# Mutating a minibinder against 2L4HC2_24

The target is the synthetic peptide design 2L4HC2_24.

Target sequence: GSHMGTDTDELLRLAKEQAELLKEIKKLVEEIARLVKEIQEDPSDELLKTLAELVRKLKELVEDMERSMKEQLYIIKKQKS

Starting binder sequence: MSEEERSREERRRRLRELIEESLETQERALELAREISRIAGEAMESGEGSEELEEIERSIEEDKEEAEELIRELKRFL

In silico complex, binder last:
Amino acid sequence: GSHMGTDTDELLRLAKEQAELLKEIKKLVEEIARLVKEIQEDPSDELLKTLAELVRKLKELVEDMERSMKEQLYIIKKQKS
Amino acid sequence: MSEEERSREERRRRLRELIEESLETQERALELAREISRIAGEAMESGEGSEELEEIERSIEEDKEEAEELIRELKRFL
Repeated sequence: GSHMGTDTDELLRLAKEQAELLKEIKKLVEEIARLVKEIQEDPSDELLKTLAELVRKLKELVEDMERSMKEQLYIIKKQKS
Repeated sequence: MSEEERSREERRRRLRELIEESLETQERALELAREISRIAGEAMESGEGSEELEEIERSIEEDKEEAEELIRELKRFL
């Protein structure tokens, strides 16, 4: 294979990574919404701690997605110059 | 006010803070998803598209739309 195929494979890998991260983010948002509804019906410190953990995980996933996208943009801009 | 009423009020305040923090993070995720869609669209316009890339872009668009609806639902709890 050629060396140009290597960059194309990496761009596809990054796109897959971003799609998977967004899918995980969507599932986490669904879980957060269900937990918020549960807490409103019966507030407890334990459930609030769980919600805070989910929000922290959400932030980490979004940061990972941002990093993945920036890496992809770097490769694309390097290919065009 | 009683200690139990103060505690319940503090838990509700904490809940609201967590909802707001979650929404800010979700809005950031949507901004990123829009940028990812733009990048994929540019690749397809330049003739670099593939069937696998098209499936990936479709998956991203579907999840973005579903996340937008979930965000609207979550805002109702504010």

All structures and effects described here are predicted rather than measured, and real binding may differ.

## The first helix and the tip of the second

Mutant 1 puts tryptophan in place of both binder Ser22, which grazes target Ile32, Val55 and Leu58, and binder Glu35, which touches target Met69. True or false: this costs binding relative to the reference, the best design so far (initially the starting binder)?

Result: True. Predicted binding falls sharply, and no reliable complex emerges. Crowding is plausible, but neither mutation can be singled out.

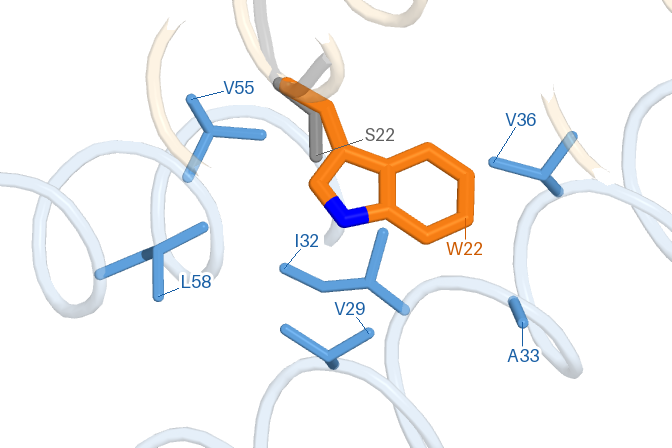
Tryptophan (orange) in place of Ser22 (gray), with target residues including Ile32, Val55 and Leu58 (blue). Each close-up shows one of several predicted models, with close polar atoms joined by dashes; the text follows the consensus of the predictions, so the two can differ.

Mutant 2 has arginine in place of Leu32, which meets target Met65, Glu66 and Met69, and aspartate in place of Phe77, which covers target Val36, Lys37 and Gln40. Is this bad news for binding?

Result: Yes, the prediction is far worse. Arg32 keeps its neighbours and adds a salt bridge to target Glu66, but Asp77 only brushes target Lys37. Losing hydrophobic surface at either site could be responsible.

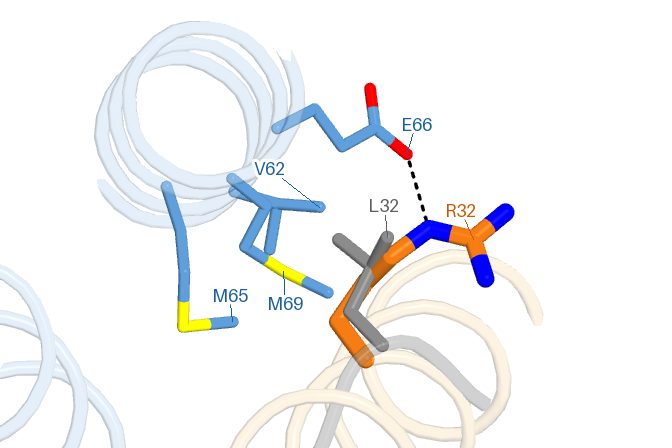
Arginine in place of Leu32, with target Met65, Glu66 and Met69.

Mutant 3 has phenylalanine in place of Leu32, on that same methionine patch. Is it expected to keep, gain or lose binding?

Result: Likely to keep it. The ring also reaches target Val62, while binder Ile36 loses target Met65. The patch seems to accept a larger hydrophobic residue without rewarding it, so the reference stands.

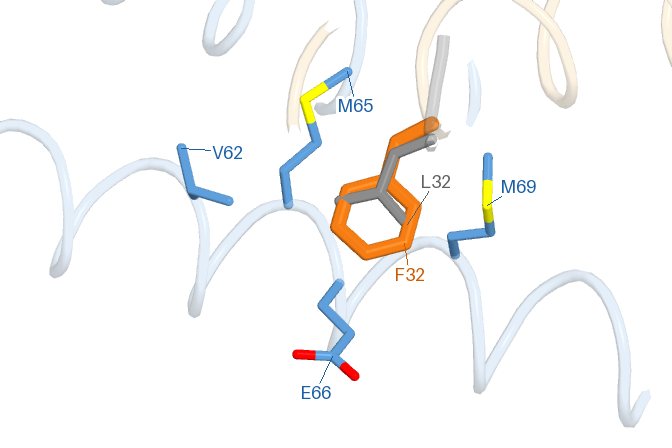
Phenylalanine in place of Leu32, with target Val62, Met65, Glu66 and Met69.

Suppose mutant 4 has glutamate in place of Leu15, which nestles among target Val36, Ile39, Gln40 and Leu48. Would it be a poorer binder?

Result: Yes, a poorer one is predicted. The binder docks differently, with Glu15 hydrogen-bonding to target Thr8 and Gln79. The original, largely hydrophobic pocket probably disfavors a charge.

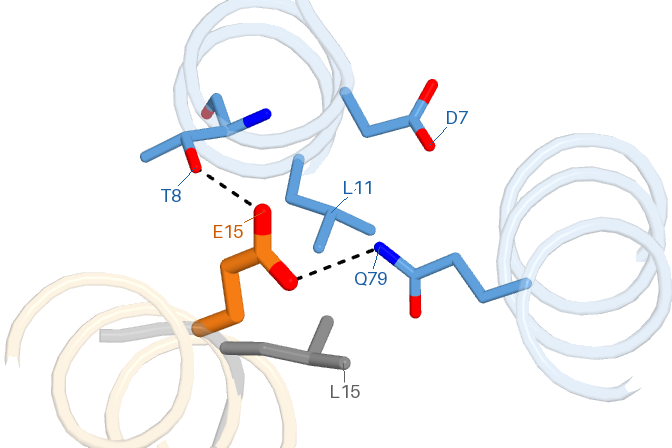
Glutamate in place of Leu15, with target Thr8, Leu11 and Gln79, the old binder overlaid on the new pose.

## Along both helices

Mutant 5 has glutamine in place of Glu52, which touches target Leu12 and forms a salt bridge with target Lys16. Does it hold on as well as before?

Result: Yes, about as well in the model. Gln52 keeps only the Leu12 contact, suggesting that the salt bridge is dispensable. The mutation is not retained.

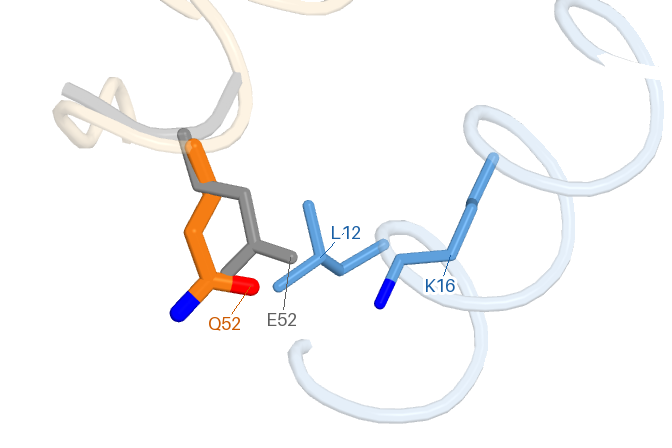
Glutamine in place of Glu52, with target Leu12 and Lys16.

Mutant 6 has proline in place of Ala29, which lies against target Ile25. True or false: this costs binding?

Result: True, predicted binding drops. Pro29 meets target Val62 instead, and contacts further along the first helix rearrange. Proline lacks the backbone hydrogen that helices use for hydrogen bonding, so it may distort this one.

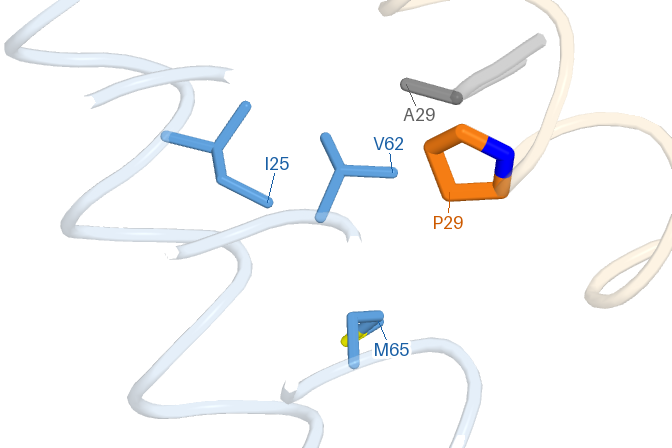
Proline in place of Ala29, with target Ile25, Val62 and Met65.

Mutant 7 has arginine in place of Glu52, the partner of target Lys16, and lysine in place of Leu70, which touches target Val29 and Glu30. Is this bad news?

Result: Yes, computed binding weakens. Lys70 keeps the same neighbours, while Arg52 loses the salt bridge and only skims target Leu12. Repulsion from Lys16 or a charge beside Val29 might contribute.

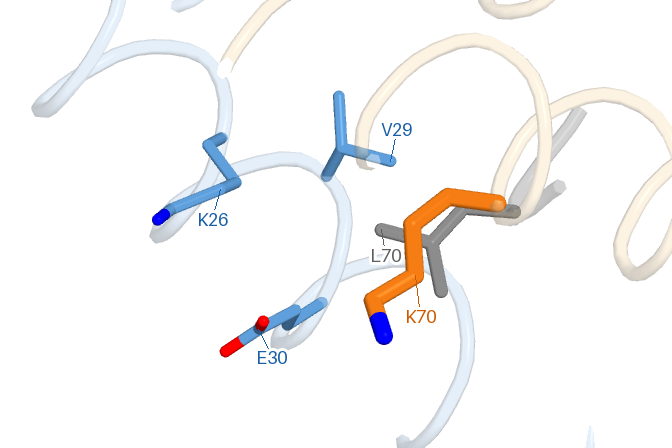
Lysine in place of Leu70, with target Lys26, Val29 and Glu30.

Mutant 8 combines glutamate in place of Leu15, in the pocket by target Val36, with asparagine in place of Gln26, which touches target Val29. Should it keep, gain or lose binding?

Result: Likely to lose a great deal, with no dependable docking arrangement. Glu15 alone does less harm, so shortening residue 26 apparently compounds the damage.

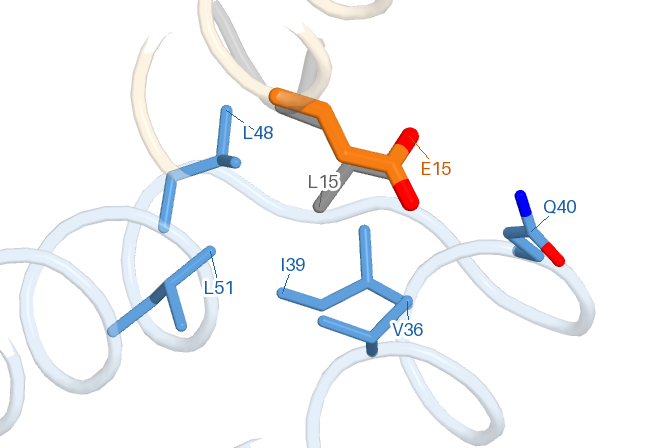
Glutamate in place of Leu15, with target Val36, Ile39, Gln40 and Leu48.

## The target's loop and the helix leading into it

Suppose mutant 9 has lysine in place of Arg11, which rests on target Pro43, Ser44 and Leu48, and threonine in place of Leu70, beside target Val29 and Glu30. Would it bind more poorly?

Result: No, it is predicted to bind better and becomes the reference. Lys11 keeps the same partners, and Thr70 keeps only Val29. These contacts do not explain the gain, and neither mutation is tested alone.

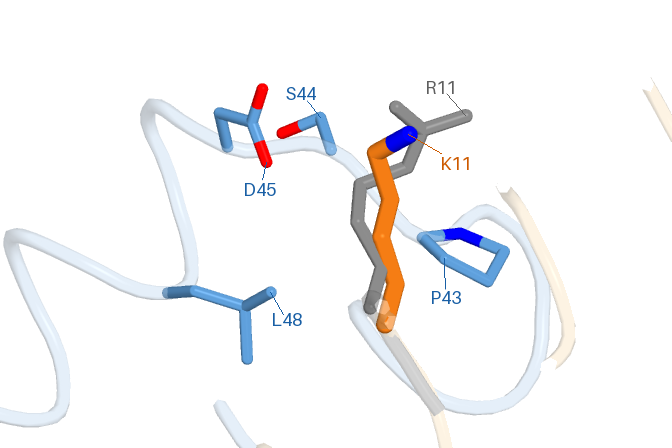
Lysine in place of Arg11, with target Pro43, Ser44 and Leu48.

Mutant 10 has asparagine in place of Leu15, which still contacts target Val36, Ile39, Gln40 and Leu48. Does it hold on as well as the new reference?

Result: No, its modelled hold is far weaker. Asn15 retains only Leu48, and binder Lys11 lets go of the target's loop. In this setting, leucine seems to anchor that end of the helix.

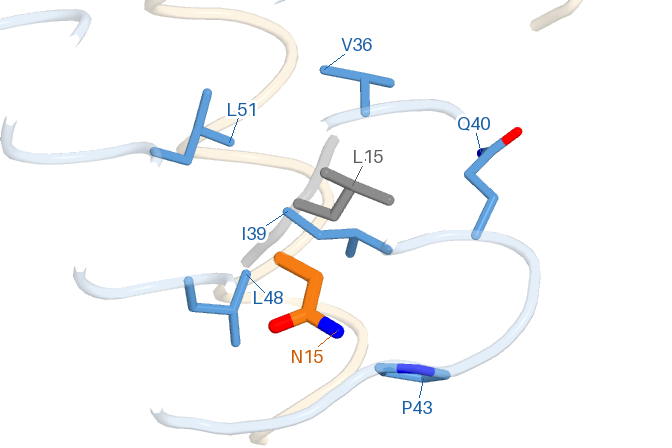
Asparagine in place of Leu15, with target Val36, Ile39, Pro43 and Leu48.

Mutant 11 has arginine in place of Glu73, which has no consistent target partner in this reference. True or false: this costs binding?

Result: False, predicted binding is retained, and the reference stands. Arg73 merely grazes target Ala33, probably too lightly to matter.

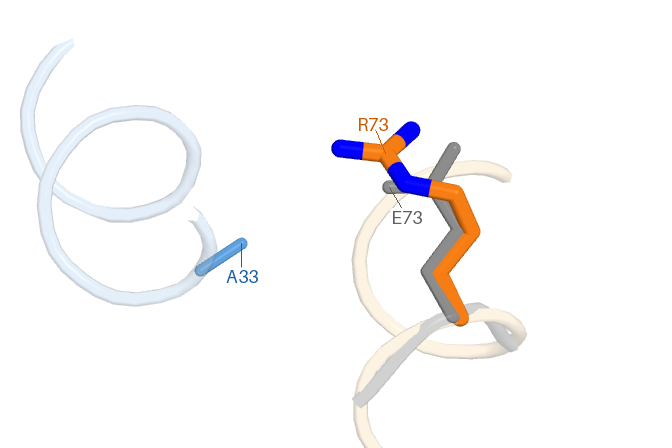
Arginine in place of Glu73, with target Ala33.

Mutant 12 has methionine in place of Arg12, which leans on target Pro43. Is that bad news?

Result: No, the prediction is neither good nor bad, and Arg12 stays. Met12 touches target Gln40 as well as Pro43, suggesting that either long side chain can serve here.

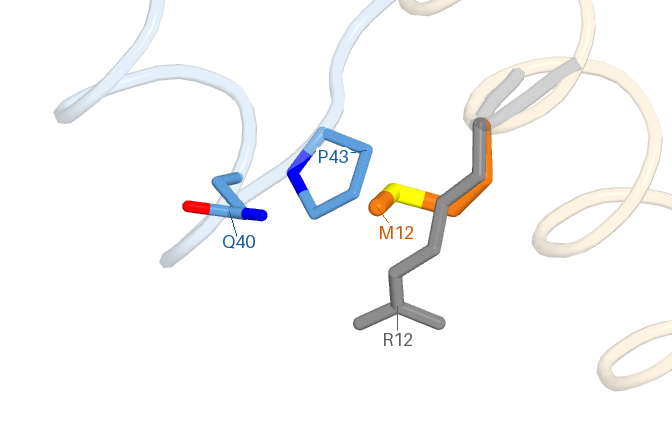
Methionine in place of Arg12, with target Gln40 and Pro43.

## The middle of the interface and the patch around target Val36

Mutant 13 has valine in place of Ser22, which only skims target Ile32, Val55 and Leu58. Should it keep, gain or lose binding?

Result: Likely to gain, and Val22 joins the reference. It settles against target Ile32 and Leu58, although some contacts elsewhere lapse. A small hydrophobic side chain probably fills space that polar serine leaves open.

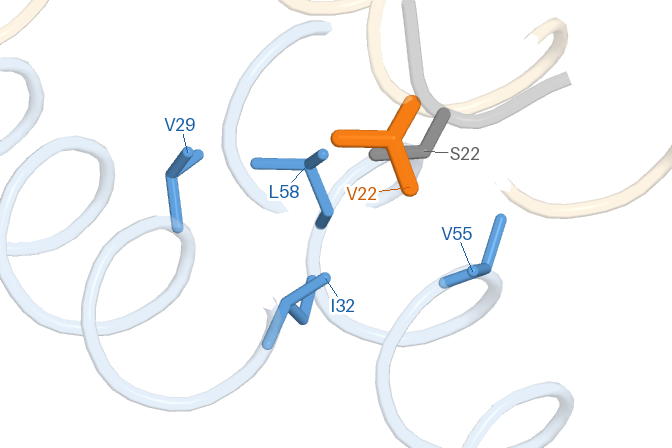
Valine in place of Ser22, with target Val29, Ile32, Val55 and Leu58.

Suppose mutant 14 has arginine in place of Ala67, which lacks a regular target contact, and tyrosine in place of Glu73, now salt-bridged to target Lys37. Would it be a poorer binder?

Result: No, it is computed to be about as good, and neither mutation is kept. Tyr73 meets target Ala33, while Arg67 brushes target Leu22, Ile25 and Lys26. Contacts gained and lost across the interface may cancel out.

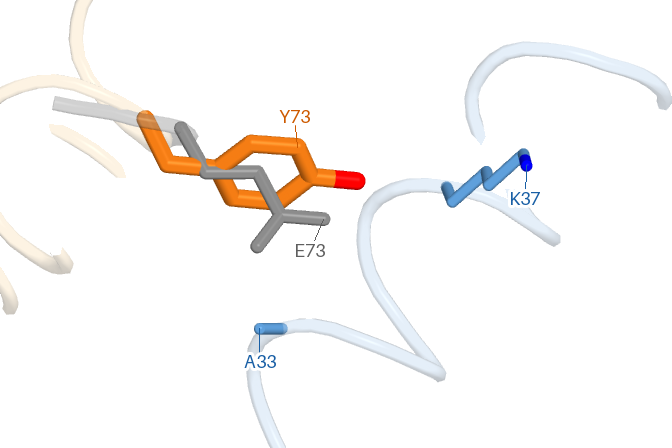
Tyrosine in place of Glu73, with target Ala33 and Lys37.

Mutant 15 has alanine in place of Leu74, which presses against target Ala33 and Val36. Does it hold on as well as before?

Result: No, it is expected to hold far less well. Ala74 makes no lasting contact, and binder Ala29 and Ala33 lose target Ile25 and Leu22, respectively. Leucine's reach may help seat both helices.

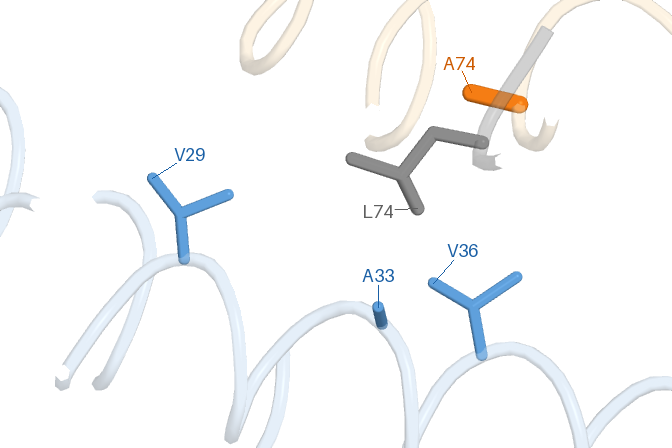
Alanine in place of Leu74, with target Val29, Ala33 and Val36.

Mutant 16 has tyrosine in place of Val22, which sits against target Ile32 and Leu58. True or false: this costs binding?

Result: True, the predicted loss is large, and the binder cannot be placed reliably. The ring is probably too big for this site, which also fits the tryptophan in mutant 1.

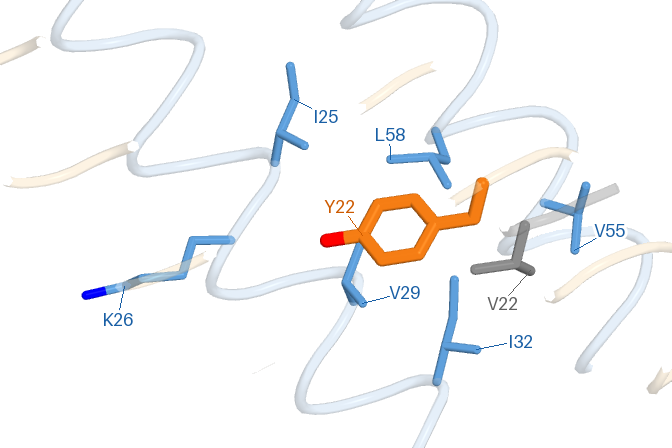
Tyrosine in place of Val22, overlaid on the earlier pose, with target Val29, Ile32 and Leu58.

Mutant 17 has lysine in place of Arg28, which touches target Val62 and pairs with target Glu66. Is this bad news?

Result: No, predicted binding hardly changes, and Arg28 stays. Lysine preserves both interactions, so a long, positively charged side chain appears sufficient.

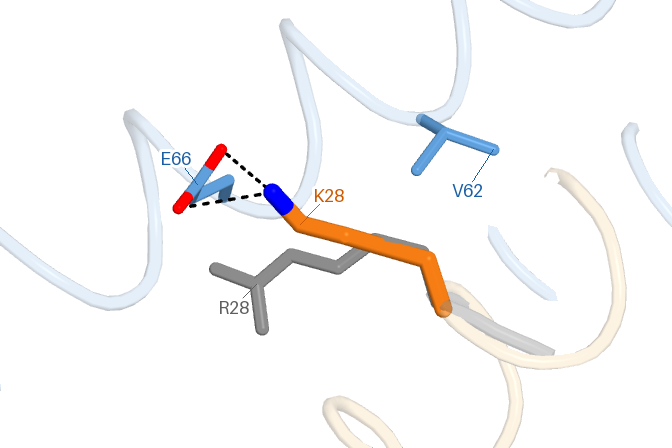
Lysine in place of Arg28, with target Val62 and Glu66.

Mutant 18 puts asparagine in place of Leu15, among target Val36, Ile39, Gln40 and Leu48, this time with binder Val22 present. Should it keep, gain or lose binding?

Result: Likely to gain, and it becomes the reference. Asn15 touches target Val36 and Ile39 and hydrogen-bonds to the Val36 backbone. Binder Arg8 gains a salt bridge to target Asp42, and binder Arg12 a hydrogen bond to the backbone of target Gln40. Only Val22 distinguishes this from mutant 10, so its packing may steady the helix enough for these polar contacts to form.

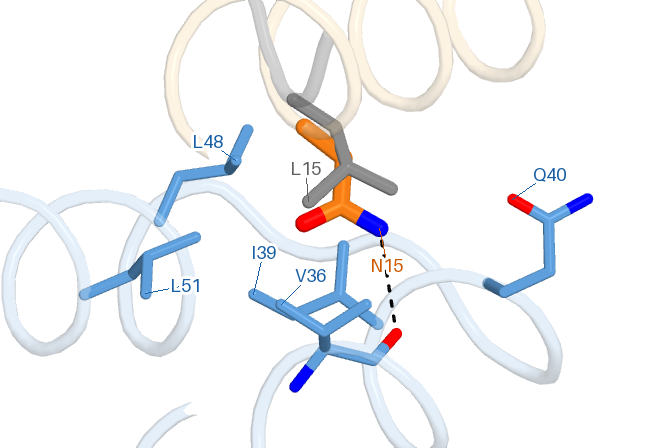
Asparagine in place of Leu15, with target Val36, Ile39, Gln40 and Leu48.

## The whole interface

Mutant 18 is the best design overall, carrying Lys11, Asn15, Val22 and Thr70. It is predicted to bind far better than the start, with a confidently modelled interface.

Final binder sequence: MSEEERSREEKRRRNRELIEEVLETQERALELAREISRIAGEAMESGEGSEELEEIERSIEEDKEEAEETIRELKRFL

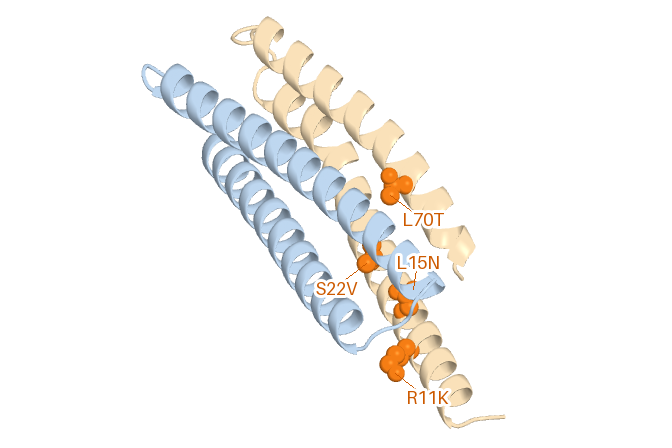
The final complex, with the target pale blue, the binder pale orange and the side chains that differ from the start as orange spheres.

What does this target want from a binder? The predictions favor hydrophobic side chains sized to their sites: a small one at binder position 22, against target Ile32 and Leu58, and leucine at 74, against target Ala33 and Val36. Leucine or phenylalanine at 32 suits the target's methionines. Binder Phe77 seems worth keeping, though it is never mutated alone.

Position 15 depends on context, with leucine favored alongside Ser22 and asparagine alongside Val22. Arginine and lysine serve equally at 28, opposite target Glu66, and binder positions 12, 52 and 73 allow some variation.

The predictions argue against large rings at 22, glutamate at 15, proline at 29 and alanine at 74.